Scientist: An arginine stands beside a patch of leucines and isoleucines on our target, a cyclic nucleotide-binding domain-containing protein from Acanthopleuribacteraceae.

The target sequence is: MNTMAQIEIILFLREVKLFQYCSASEILGIAGIAHERVFPADQTIYLPGDPTEFLFCVVEGHIQLEQPDEHGNSESKVLGPHEAFGHREILSGRLRRGTAIAQTETRVLTIDSEDFFDLMANNIEIVKALFRKMLSPT

The starting nanobody is: QVQLQESGGGLVQPGGSLRLSCAASGSISDIDMMGWYRQAPGKQREPVAISLRNGITFYAEPVKGRFTISRDNAQNKVYLQMNSLKPEDTAVYYCWLQEEGVLEPSWGQGTQVTVSS

Backbone model:
């Protein structure tokens, strides 16, 4: 996998569903704090009880995610390109509630939680866009 | 529905210039990004340049310094000035836009650019 050029990171983040309601200016800010990471197949990314230091956006590959659903039952799903994970615990101030494992060799963009909160503290429109996405019916 | 129409493609010798234009029409909400992708024969479509609503621009590495994107937000148009063209620039060039709050981008039909002696 080759390192993404800045234009590629911006266009990729525009397509990430979590950031659907962010403007281009807000996407640029997020791109400025995003870092690429590659996980080998079968690598555990986090486990229940781990600290919530990053959120992740899948660029290429697949992540198996096991976590409780809204009723407390175990839910398993596979995430692919343009899907985000790990953001809910960061935004709610909780430790990891589930397990994330790279199902294949997987490239992600990581966003450090402190950098993300700093970005939001300097631009309320990002917070509004996230609320709009996360509180929408689907 | 958004409709995109490109123009300005053609045949040019190496070192020459072309200017591509694209006009967006139809039921358009706020346009957040506009730009250009290209697809050479046998290759995947790749980004060339984008212009954000606020006027900030980004370019793919192979075209930096040679191509200039500009945007007319009032008329929903985007332009690509292509200078110092090389045979490697031969491709179908697609106009592209992203509306605010809409995940799926809109694409033009493409215009052929051929750089050959």
């Amino acid at each position: 996998m080759n390192t993404m050029a800045q234009i590629e990171i911006i266009l990729f983040l525009r397509e990430v569903k979590l950031f659907q309601y962010c403007s281009a200016s807000e996407i640029l800010g997020i791109a400025g704090i995003a870092h690429e990471r590659v996980f080998p197949a079968d690598q555990t990314i986090y486990l229940p009880g781990d600290p919530t230091e990053f959120l992740f956006c899948v660029v290429e590959g697949h992540i198996q995610l096991e976590q409780p659903d809204e009723h407390g039952n175990s839910e398993s799903k596979v995430l692919g390109p343009h899907e985000a994970f790990g953001h809910r615990e960061i935004l709610s101030g909780r430790l990891r509630r589930g397990t994330a494992i790279a199902q294949t060799e997987t490239r992600v963009l990581t966003i450090d939680s402190e950098d993300f909160f700093d970005l939001m503290a300097n631009n309320i429109e990002i917070v509004k866009a996230l609320f709009r996405k996360m509180l929408s019916p689907t | 529905q958004v409709q995109l129409q490109e123009s300005g493609g053609g045949l040019v010798q190496p070192g020459g210039s072309l200017r591509l234009s694209c006009a967006a029409s139809g039921s358009i909400s706020d346009i957040d990004m506009m730009g250009w992708y290209r697809q050479a024969p046998g290759k995947q479509r790749e980004p060339v340049a984008i212009s954000l609503r606020n006027g900030i621009t980004f370019y793919a590495e192979p075209v930096k310094g040679r191509f200039t994107i500009s945007r007319d937000n009032a008329q929903n148009k985007v332009y690509l000035q292509m200078n110092s063209l090389k045979p490697e620039d031969t491709a179908v060039y697609y106009c592209w836009l992203q509306e605010e709050g809409v995940l799926e981008p809109s694409w033009g039909q493409g215009t052929q650019v051929t750089v050959s002696s």

Numbering runs sequentially along each chain, not by an antibody scheme. How do the two meet?

Colleague: That arginine, Arg14, forms a salt bridge with the binder's Asp32 in CDR1. CDR2 and nearby framework residues cover the target's Ile7, Ile10, Leu11 and Leu28, while CDR3 reaches its loop at Gln20. All structures and outcomes here are computed, with no measured affinity behind them.

Scientist: What does M33K+G101A do?

Colleague: Met33 in CDR1 rests against the target's Arg14 and Ala24, while Gly101 in CDR3 has no steady contact. The result is a large predicted loss, with no reliable bound arrangement. Lysine might be repelled by Arg14, but the two mutations cannot be separated.

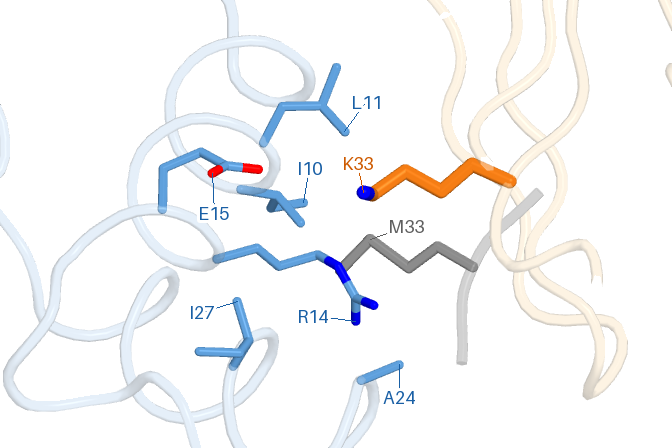
M33K near target Leu11, Arg14 and Ala24, with the old side chain gray, the new one orange and target residues blue. Each close-up shows one of several predicted models, with close polar atoms joined by dashes; the description keeps to bonds found in a majority of the models.

Scientist: And I50F+Y59W, in CDR2?

Colleague: Ile50 sits on the target's Ile7 and Leu11, and Tyr59 only grazes Ile7. This variant is predicted to bind worse. Both positions keep their partners, and binder Gln98 adds a hydrogen bond to Arg14, so the contacts don't explain the loss.

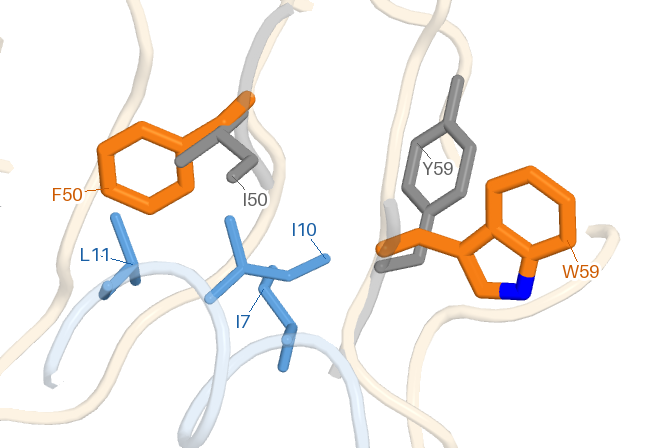
I50F+Y59W beside target Ile7, Ile10 and Leu11.

Scientist: What about D32S alone?

Colleague: Besides its salt bridge, Asp32 touches the target's Ser23 and Ala24 and hydrogen-bonds to the Ala24 backbone. With serine, the modelled interface deteriorates sharply, and no convincing pose emerges. A shorter, neutral side chain probably cannot hold both Arg14 and that backbone.

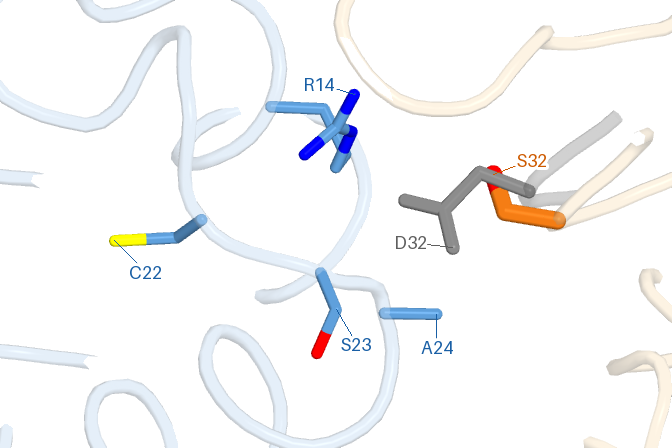
D32S with target Arg14, Ser23 and Ala24.

Scientist: How does Q98R fare?

Colleague: Gln98 in CDR3 lies against the target's Arg14. The mutation brings a predicted gain, making this the parent for what follows. Arg98 hydrogen-bonds to the Arg14 backbone and forms a salt bridge with target Glu15, which apparently outweighs having two positive charges close together.

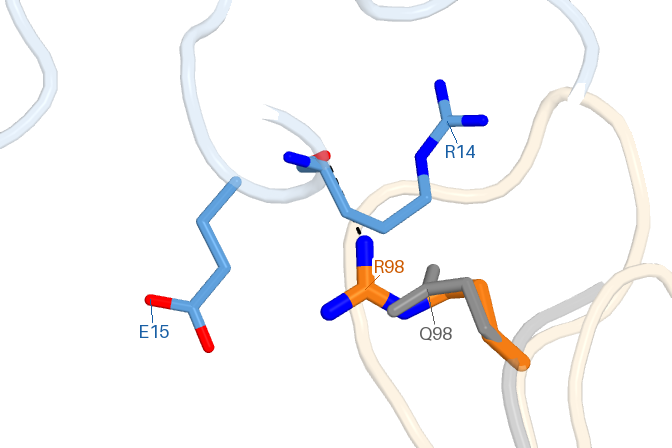
Q98R beside target Arg14 and Glu15.

Scientist: From there, what about R98Q+G101Y?

Colleague: Arg98 has the bonds just described, and in this parent the Gly101 backbone hydrogen-bonds to the target's Gln20. The variant is predicted to bind far worse. Tyr101 meets target Tyr21, but all those bonds disappear, as does binder Leu103's contact with target Lys17. Reverting position 98 alone would simply restore the starting design, so tyrosine may add a cost, perhaps by restricting the loop.

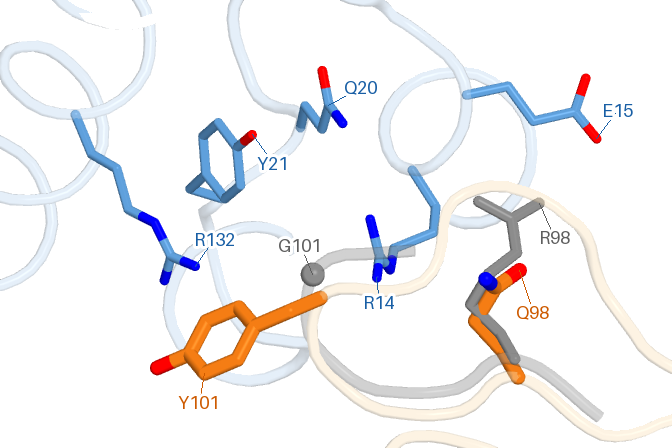
R98Q+G101Y with target Arg14, Glu15, Gln20 and Tyr21.

Scientist: And F58Y+Y59I?

Colleague: Phe58 in CDR2 covers the target's Gln6, Ile7, Ile10 and Leu28, while Tyr59 skims Ile7. The pair gives a predicted loss. Those contacts persist and others appear, including hydrogen bonds from Arg98 to the target backbone at Gln20 and Cys22. However, Asp32 loses its salt bridge, which may matter more.

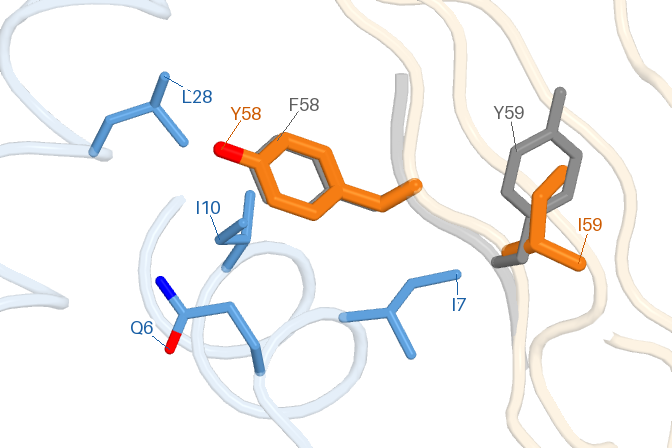
F58Y+Y59I against target Gln6, Ile7, Ile10 and Leu28.

Scientist: What happens with L52W?

Colleague: Leu52 in CDR2 nestles against the target's Ala24 and Leu28. The modelled interface deteriorates greatly. Tryptophan also reaches Ile10, and CDR3 gains contacts, but Asp32 loses its hydrogen bond to Ala24 and Met33 loses touch with that residue. The bulky ring seems to displace CDR1.

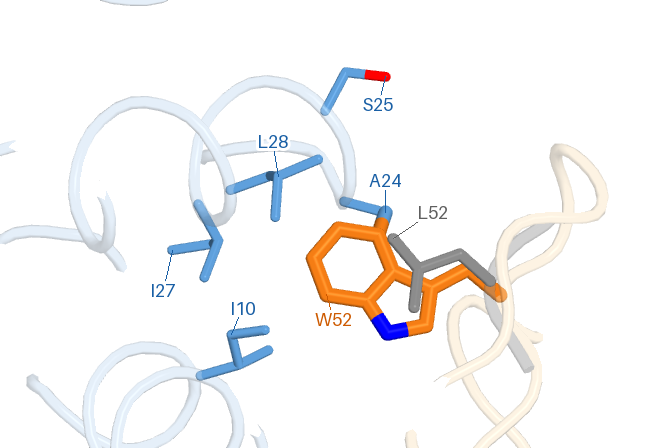
L52W among target Ile10, Ala24 and Leu28.

Scientist: What about R53S+E100L?

Colleague: Neither Arg53 in CDR2 nor Glu100 in CDR3 touches the target consistently. This variant is predicted to bind better and becomes the parent. Leu100 settles against the target's Ser23, and Ser53 brushes Ala24. The added packing may help, though either mutation could be responsible.

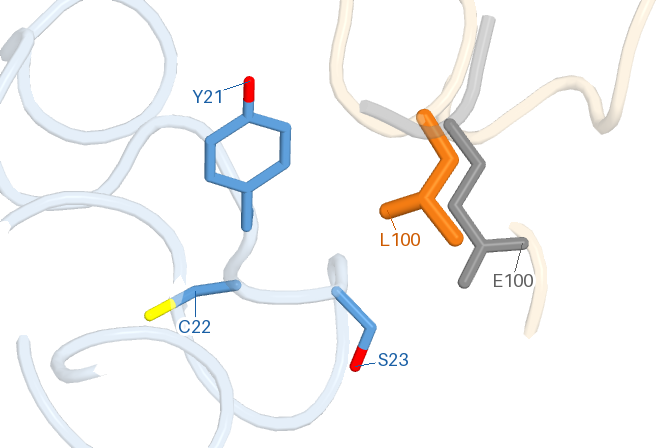
E100L near target Tyr21, Cys22 and Ser23.

Scientist: How does D32Y+F58H compare?

Colleague: Asp32 holds the target's Arg14 and Ala24, and Phe58 covers the patch around Ile7. The predicted loss is large, and the binder cannot be placed with confidence. Removing the carboxylate is a likely cause, given D32S, although histidine may contribute.

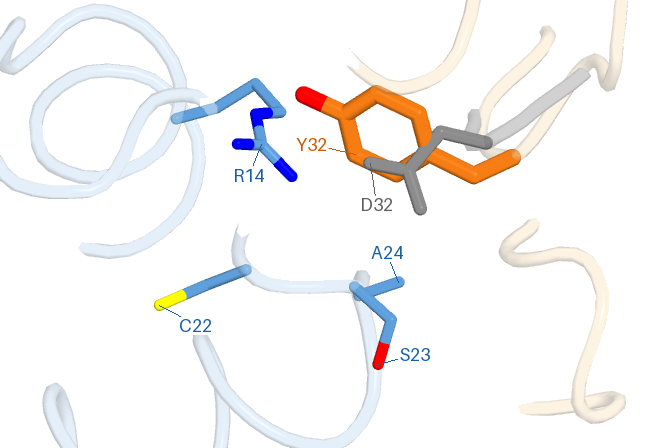
D32Y, laid onto the parent's pose, with target Arg14, Ser23 and Ala24.

Scientist: And F58Q by itself?

Colleague: Phe58 spans the target's Gln6, Ile7, Ile10 and Leu28. Predicted binding is about unchanged, so the parent stays. Gln58 retains Ile7 and Ile10, while binder Ile56 moves against Leu28, possibly compensating. An aromatic ring seems optional here.

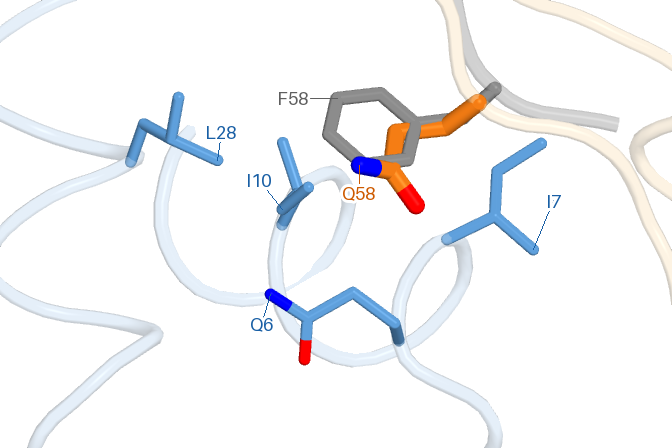
F58Q with target Gln6, Ile7, Ile10 and Leu28.

Scientist: What does D32V+I50L do?

Colleague: Asp32 bonds to the target's Arg14 and Ala24, and Ile50 contacts its Ile7 and Leu11. The variant is predicted to bind much worse, with no dependable pose. Valine cannot make aspartate's polar bonds, which fits the other losses at position 32, but leucine's share is unknown.

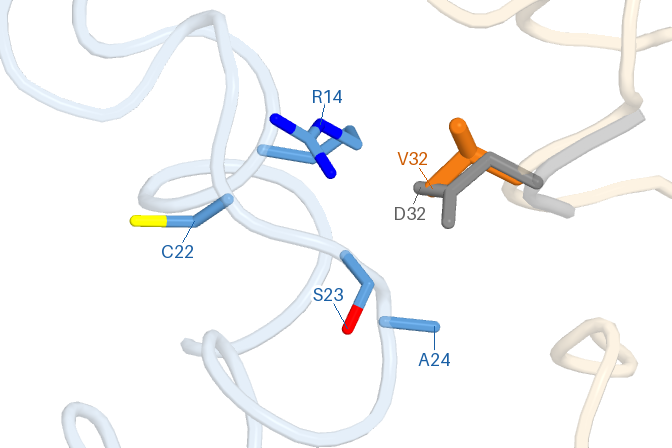
D32V, laid onto the parent's pose, near target Arg14, Ser23 and Ala24.

Scientist: And Y59N?

Colleague: Tyr59 makes only glancing contact with the target's Ile7. The modelled interface holds roughly steady, and the parent is kept. Asparagine is just as peripheral, suggesting this side chain contributes little directly.

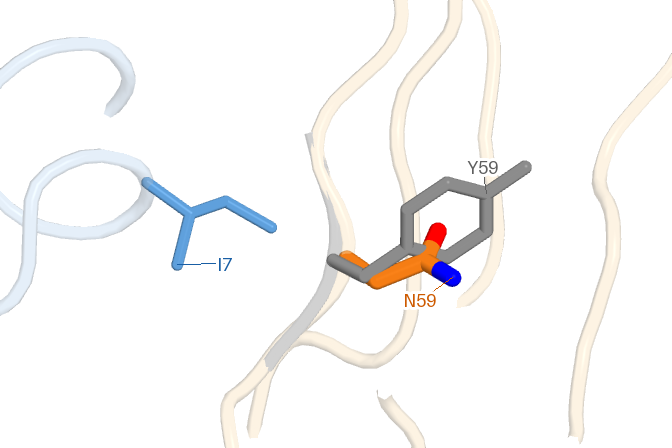
Y59N beside target Ile7.

Scientist: What about N54R+R98Q?

Colleague: Asn54 in CDR2 lightly touches the target's Ser25 and Leu28, while Arg98 lies on Arg14 and pairs with Glu15. This is a predicted loss. Arg54 finds no steady partner, and Gln98 keeps only the Arg14 contact. Either the missing salt bridge or the new arginine could account for it.

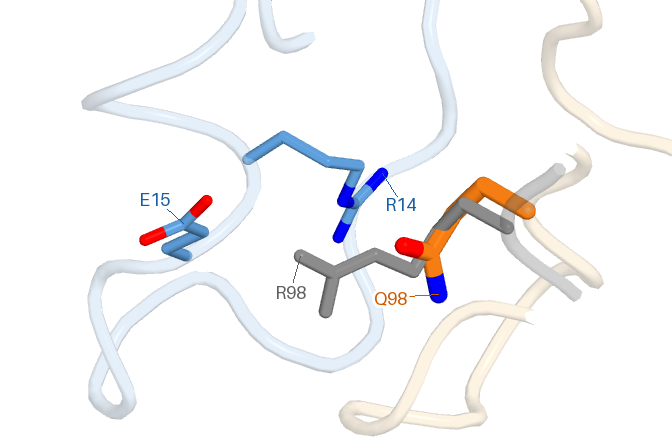
R98Q, from N54R+R98Q, with target Arg14 and Glu15.

Scientist: And I56N+R98Q?

Colleague: Ile56 in CDR2 just reaches the target's Leu28, and Arg98 again contacts Arg14 and Glu15. The modelled interface improves, and both mutations carry forward. Asn56 still only grazes Leu28, Gln98 lacks the salt bridge, and binder Ile50 now also reaches target Ile10. A subtle reseating might explain the gain, though neither mutation is isolated in this parent. The Glu15 bridge appears dispensable.

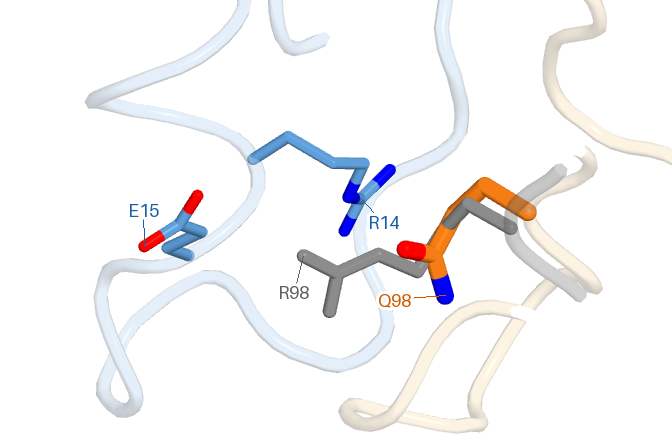
R98Q, from I56N+R98Q, with target Arg14 and Glu15.

Scientist: How does I50L+L103T fare?

Colleague: Ile50 covers the target's Ile7, Ile10 and Leu11, and Leu103 in CDR3 leans on its Gln20. The variant is predicted to bind worse. Leu50 keeps the same partners and Met33 gains target Ile27, but Thr103 hardly reaches Gln20. That thinner packing, or the altered branching at position 50, may be the cause.

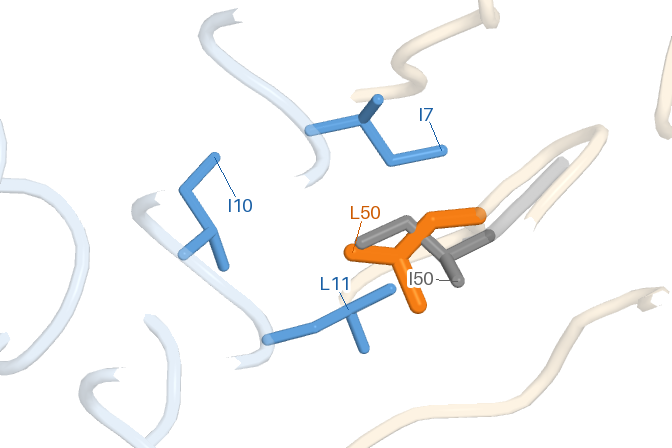
I50L against target Ile7, Ile10 and Leu11.

Scientist: Which design comes out best overall?

Colleague: The one carrying R53S+I56N+E100L, with position 98 back to glutamine. It is predicted to bind far better than the start, with a confidently modelled interface.

Its sequence is: QVQLQESGGGLVQPGGSLRLSCAASGSISDIDMMGWYRQAPGKQREPVAISLSNGNTFYAEPVKGRFTISRDNAQNKVYLQMNSLKPEDTAVYYCWLQELGVLEPSWGQGTQVTVSS

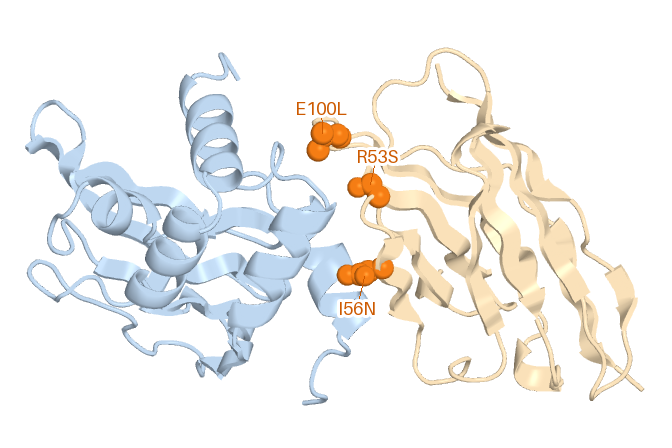
The final complex, with the target pale blue, the binder pale orange and the side chains changed by R53S+I56N+E100L as orange spheres.

Scientist: So what does this target want from a binder?

Colleague: The predictions favor aspartate at binder position 32, linking the target's Arg14 to its Ala24 backbone, with Met33 alongside. They favor moderately sized aliphatic residues, Ile50 and Leu52, on the hydrophobic helical surface, with Tyr37, Pro47 and Trp96 around target Leu11, although those three are never varied. Along the target's loop from Gln20 to Ser23, the best design uses Leu100 and Leu103 for packing and Gly101 for a backbone hydrogen bond. Position 58 accepts phenylalanine or glutamine, 59 accepts tyrosine or asparagine, and 98 takes arginine or glutamine depending on the other mutations.

The predictions argue against replacing Asp32 or putting tryptophan at 52 and, less certainly because the mutations come in pairs, against lysine at 33 or tyrosine at 101. Extra contacts elsewhere do not appear to make up for disturbing Asp32's bonds to Arg14 and Ala24.